# A nanobody against a Gilliamella pentapeptide repeat protein

A phenylalanine stands out from the loops of this site, with a second phenylalanine and several acidic side chains nearby. The target is a pentapeptide repeat-containing protein from Gilliamella, and the binder is a nanobody (VHH). None of these binders has been made or assayed, so all structures and binding effects are predictions.

Target sequence: MDICKINEILKKHKIWLTSNGKNGCQIELDADLSYSKIVGADLRCASLDDSNLTNAKLSYTNLKGAELGFCNLEWAELCYTNLESVNLSFSNLKNADLRYANLSHANLYRAVLQSANLRGADLRYADLSETDLRDVDLS

Starting nanobody: QVQLQESGGGLVQPGGSLRLSCAASGSVDSIFYMGWYRQAPGKQRELVAAISGESNTSYADSVKGRFTISRDNAKNTVYLQMNSLKPEDTAVYYCTAQLRRERDLYWGQGTQVTVSS

Numbering runs sequentially along each chain, not by an antibody scheme. Target residues are marked as such, and all others are the binder's. Each variant is built from and compared with the running best, initially the starting nanobody.

## CDR1 and CDR2 at the aromatic patch

Q: What comes of S to R at position 30 with S to N at position 58? S30 has no steady target contact, while S58 rests on target F90 and hydrogen-bonds to target R110.

A: The pair is expected to help and joins the running best. N58 keeps the same partners and R30 finds no steady one, so the contacts leave the gain unexplained.

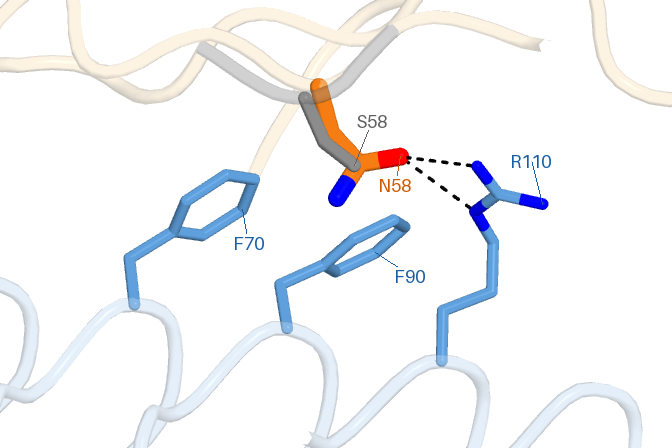
S to N at position 58 beside target F70, F90 and R110, with the old side chain gray, the new one orange and target residues blue. Here and below, any dashes link polar atoms that lie close in one sampled model; the text goes by what most predictions agree on, which may be fewer bonds.

Q: What about F to N at position 32 with N to Y at position 56? F32 lies against target D49, G69, F70 and N87. N56 hydrogen-bonds to target D50 and touches target F70.

A: This variant ranks far worse, with no reliable placement on the target. Losing the ring at 32, crowding the site at 56, or both may be responsible.

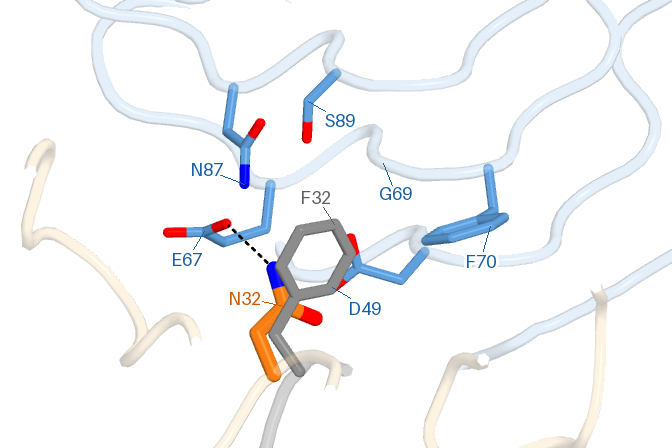
F to N at position 32, with target D49, G69, F70 and N87.

## CDR3 and the neighboring loops

Q: How does R to F at position 101 fare? R101 touches target C45 and E67, hydrogen-bonds to the backbone of target C45 and G65, and holds target E67 through a salt bridge and a backbone hydrogen bond.

A: Predicted binding is about unchanged, and the running best stays. F101 covers target C45, A46, S47 and E67, keeping the backbone bond to the last. Broader packing may offset the lost polar bonds, though contacts also shift elsewhere.

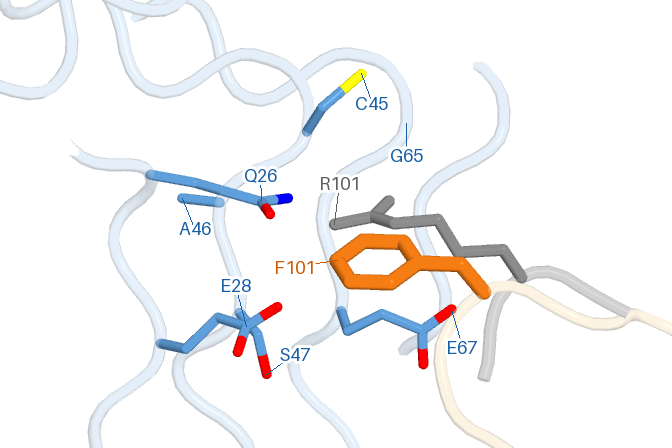
R to F at position 101, with target C45, A46, S47 and E67.

Q: And T to D at position 57 with R to K at position 101? T57 only grazes target F70, while R101 bonds to target C45, G65 and E67.

A: By the model, this variant is far less likely to bind and has no dependable pose. Lysine keeps the charge but may miss arginine's spread of hydrogen bonds, and D57 adds negative charge near an acidic site. Neither effect is isolated.

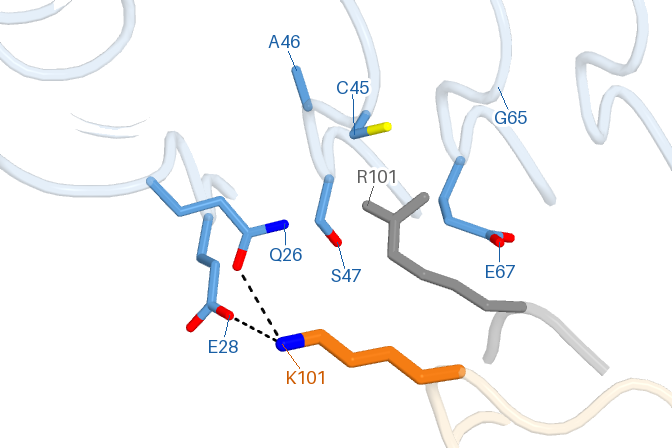
R to K at position 101, with target C45, G65 and E67.

Q: What does Q to H at position 98 do? Q98 makes no lasting target contact.

A: It is predicted to impair binding. H98 gains hydrogen bonds to target E67 and N87, but F32 loses target N87 and E54 parts from target D30. The new bonds may come at the expense of the surrounding fit.

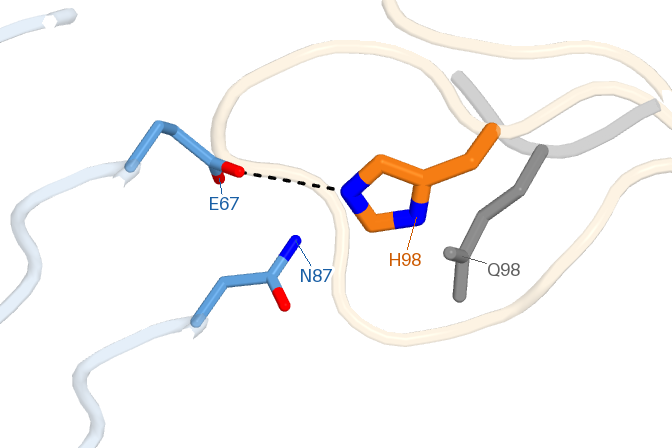
Q to H at position 98, with target E67 and N87.

Q: What follows from F to W at position 32 with G to T at position 53? F32 sits against target D49, G69, F70 and N87, and G53 just brushes target D50.

A: The changes are expected to hurt badly, leaving the bound arrangement uncertain. Both add bulk, perhaps more than fits in those shapes.

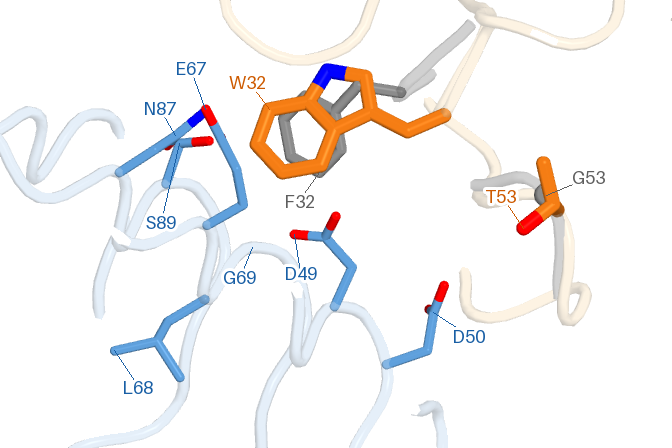
F to W at position 32 and G to T at position 53, with target D49, D50, G69 and N87.

Q: What if Q to H at position 98, R to K at position 100 and R to F at position 101 come together? Q98 has no steady partner, R100 skims target S47, D49 and E67, and R101 bonds to target C45, G65 and E67.

A: The trio ranks better and becomes the running best. H98 hydrogen-bonds to target E67 and N87, K100 bonds to target S47 and leans on target E67, and F101 covers target C45, A46, S47 and E67. Since H98 alone ranks worse and F101 alone ties, the gain may come from K100 or from cooperation among the changes.

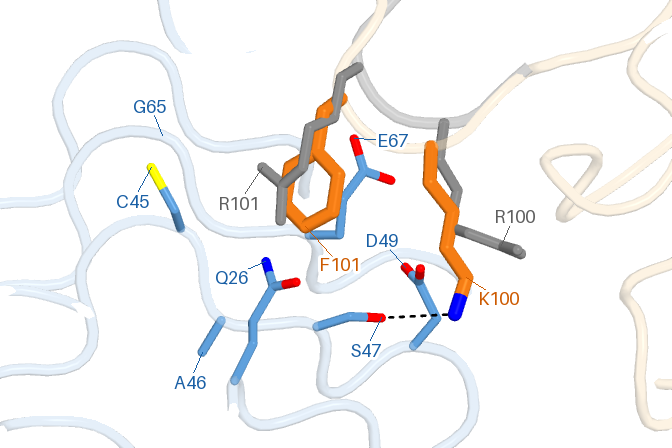
R to F at position 101 and R to K at position 100, with target C45, S47, D49 and E67.

## The central aspartates and phenylalanines

Q: How do F to E at position 32, S to F at position 52 and E to R at position 54 fare? F32 touches target D49, D50, G69 and F70. S52 hydrogen-bonds to target D50 and meets target F70, while E54 lies against target D30 and D50.

A: Predicted binding is greatly impaired, and no trustworthy pose emerges. E32 would put an acid among acids and F52 would replace a small hydrogen-bond donor with a bulky ring, but any of the three could contribute.

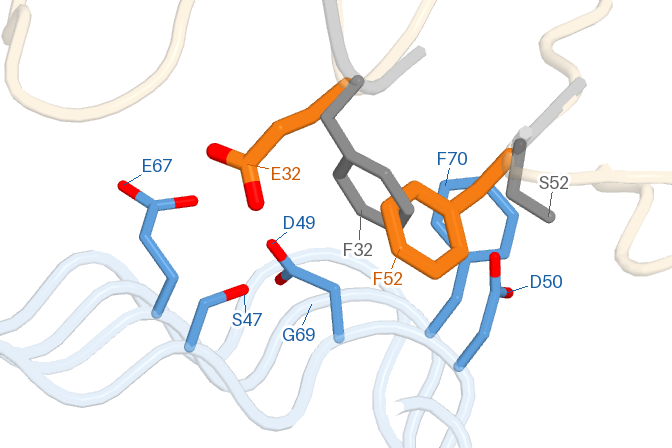
F to E at position 32 and S to F at position 52, laid onto the earlier design's pose, with target D49, D50 and F70.

Q: What about S to F at position 52 with N to M at position 58? S52 contacts target D50 and F70, and N58 contacts target F90 and R110.

A: This pair ranks far worse and cannot be placed with confidence. Each change removes a hydrogen-bonding side chain, which may leave target D50 and R110 less well satisfied.

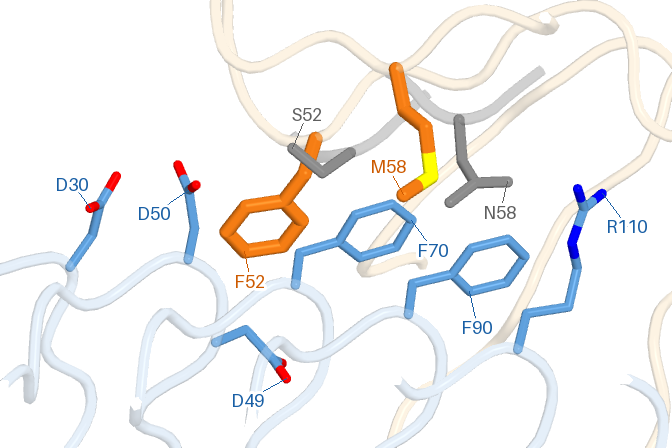
N to M at position 58 and S to F at position 52, with target D50, F70, F90 and R110.

## The flanks of the site

Q: What happens with F to N at position 101? F101 spreads over target C45, A46, S47 and E67.

A: The change is expected to hurt greatly. N101 keeps only the backbone bond to target E67, and H98 loses its bond to that residue. The patch seems to need a large side chain to cover it.

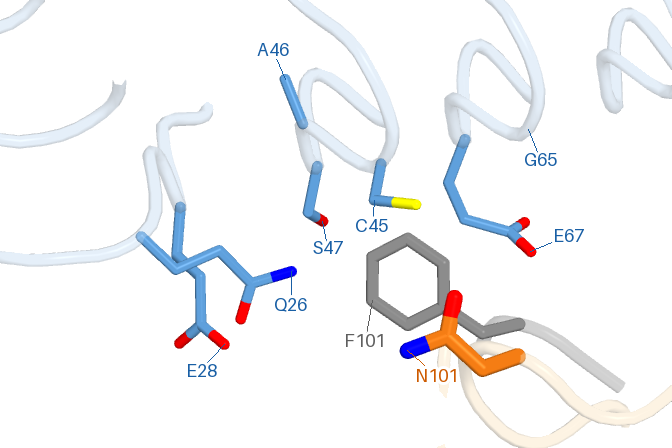
F to N at position 101, with target C45, A46, S47 and E67.

Q: And E to H at position 54, T to Y at position 57 and F to S at position 101? E54 touches target D30 and D50, T57 grazes target F70, and F101 covers the patch around target C45.

A: The model makes binding far less likely. H54 hydrogen-bonds to both target aspartates and Y57 remains peripheral, but S101 keeps only its backbone bond and K100 loses its bond to target S47. Lost packing at 101 is a plausible cause, as with asparagine.

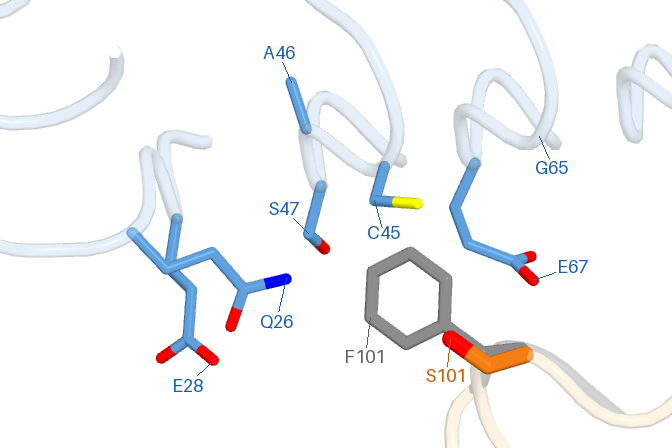
F to S at position 101, with target C45, A46, S47 and E67.

Q: What does E to A at position 54 do? E54 lies against target D30 and D50, with a backbone hydrogen bond to the latter.

A: It is predicted to improve binding and is carried forward. A54 keeps the packing and backbone bond with target D50 but no longer reaches target D30, probably relieving repulsion between two acids.

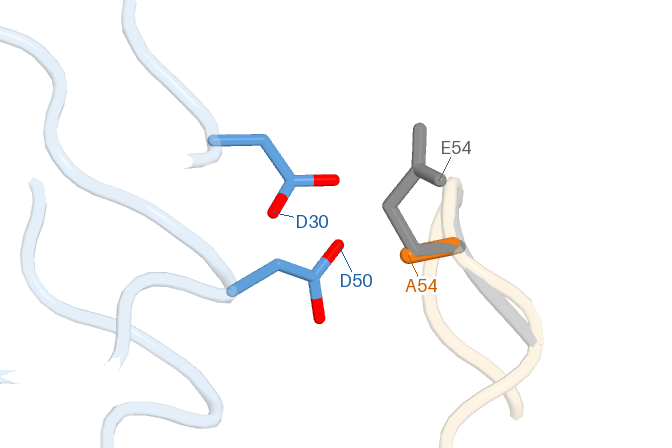
E to A at position 54, with target D30 and D50.

## The binder's aromatic side chains

Q: What comes of F to H at position 32, Y to W at position 33 and Y to P at position 59? F32 touches target D49, D50, G69 and F70, Y33 rests on target F70 and F90, and Y59 has a backbone bond to target R110.

A: The variant ranks about the same and is not kept. H32 retains most of the packing and hydrogen-bonds to target D49 and D50, while W33 and P59 preserve their predecessors' contacts. A54 loses its backbone bond, so gains and losses may cancel.

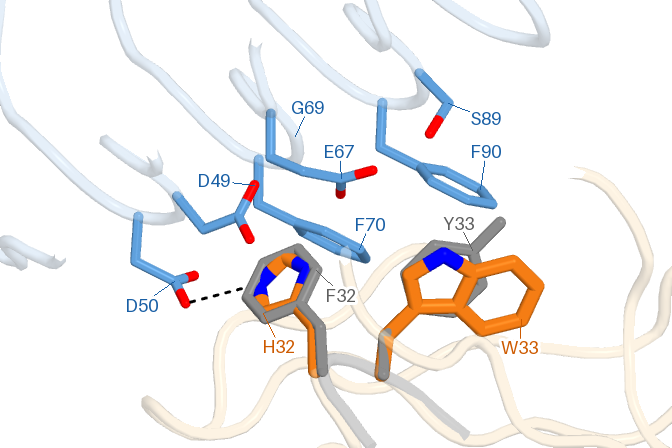
F to H at position 32 and Y to W at position 33, with target D49, D50, F70 and F90.

Q: How does F to H at position 101 fare? In the running best, F101 touches target Q26, C45, A46, S47 and E67.

A: It is expected to hurt. H101 adds a hydrogen bond to the backbone of target G65 but packs only against target C45 and E67. The smaller, polar ring apparently gives up more than that bond repays.

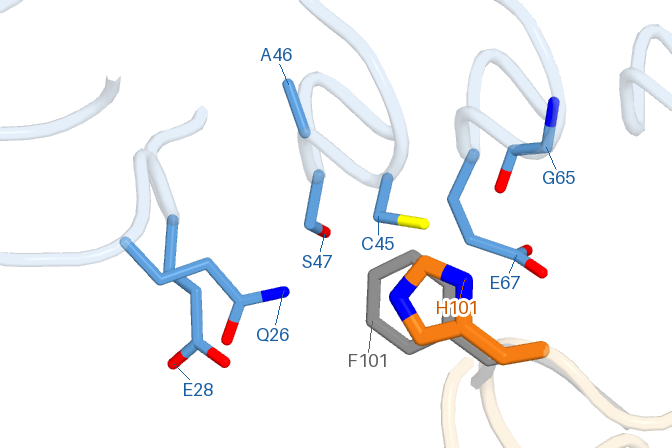
F to H at position 101, with target Q26, C45, G65 and E67.

Q: What about Y to I at position 33 with G to K at position 53? Y33 lies on target F70 and F90, and G53 scarcely reaches target D50.

A: Binding is predicted to improve, making this the running best. I33 touches both target phenylalanines, and K53 still only brushes target D50. Elsewhere, N58 gains target F70 and K100 forms a salt bridge with target D49. A better hydrophobic fit or added positive charge could explain the gain.

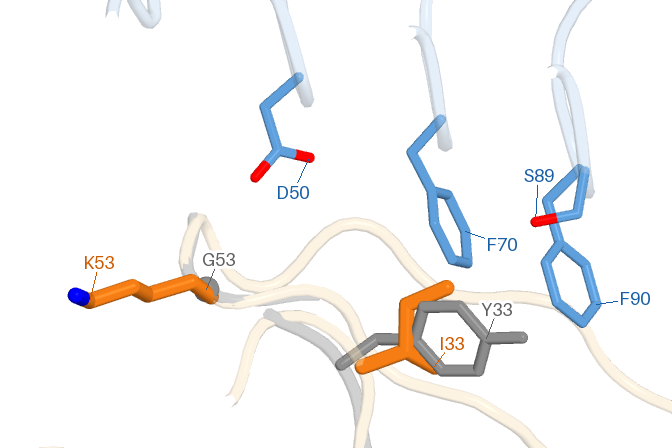
Y to I at position 33 and G to K at position 53, with target D50, F70 and F90.

## The whole interface

The overall best carries R30, I33, K53, A54, N58, H98, K100 and F101. It ranks far better than the start and has a confidently predicted interface, in which R30 forms a salt bridge with target E28.

Final nanobody: QVQLQESGGGLVQPGGSLRLSCAASGSVDRIFIMGWYRQAPGKQRELVAAISKASNTNYADSVKGRFTISRDNAKNTVYLQMNSLKPEDTAVYYCTAHLKFERDLYWGQGTQVTVSS

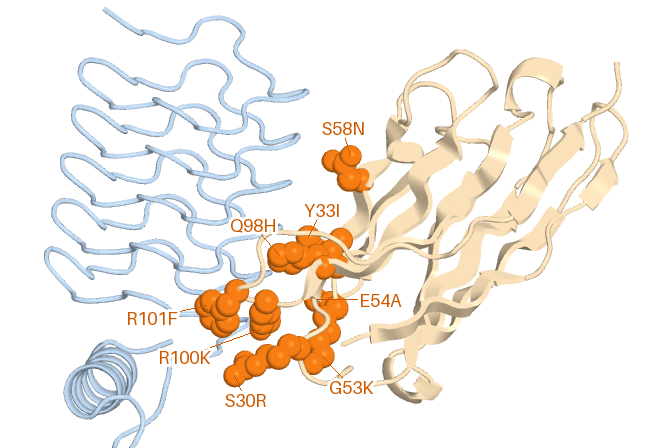
The final complex, with the target pale blue, the binder pale orange and side chains that differ from the start as orange spheres.

The predictions favor hydrophobic cover for target F70 and F90, supplied by F32, I33, L47 and A50. Around it, compact polar residues provide hydrogen bonds: S52 and N56 to target D50, and N58 to target R110. In CDR3, they favor a large side chain such as F101 over target C45, A46 and S47, combined with H98 and K100 to engage target E67 and D49.

They argue against an acid at 54 and smaller polar residues at 101. Bulky rings at 52 or 56, and N, E or W at 32, also look risky, though these appear only alongside other changes.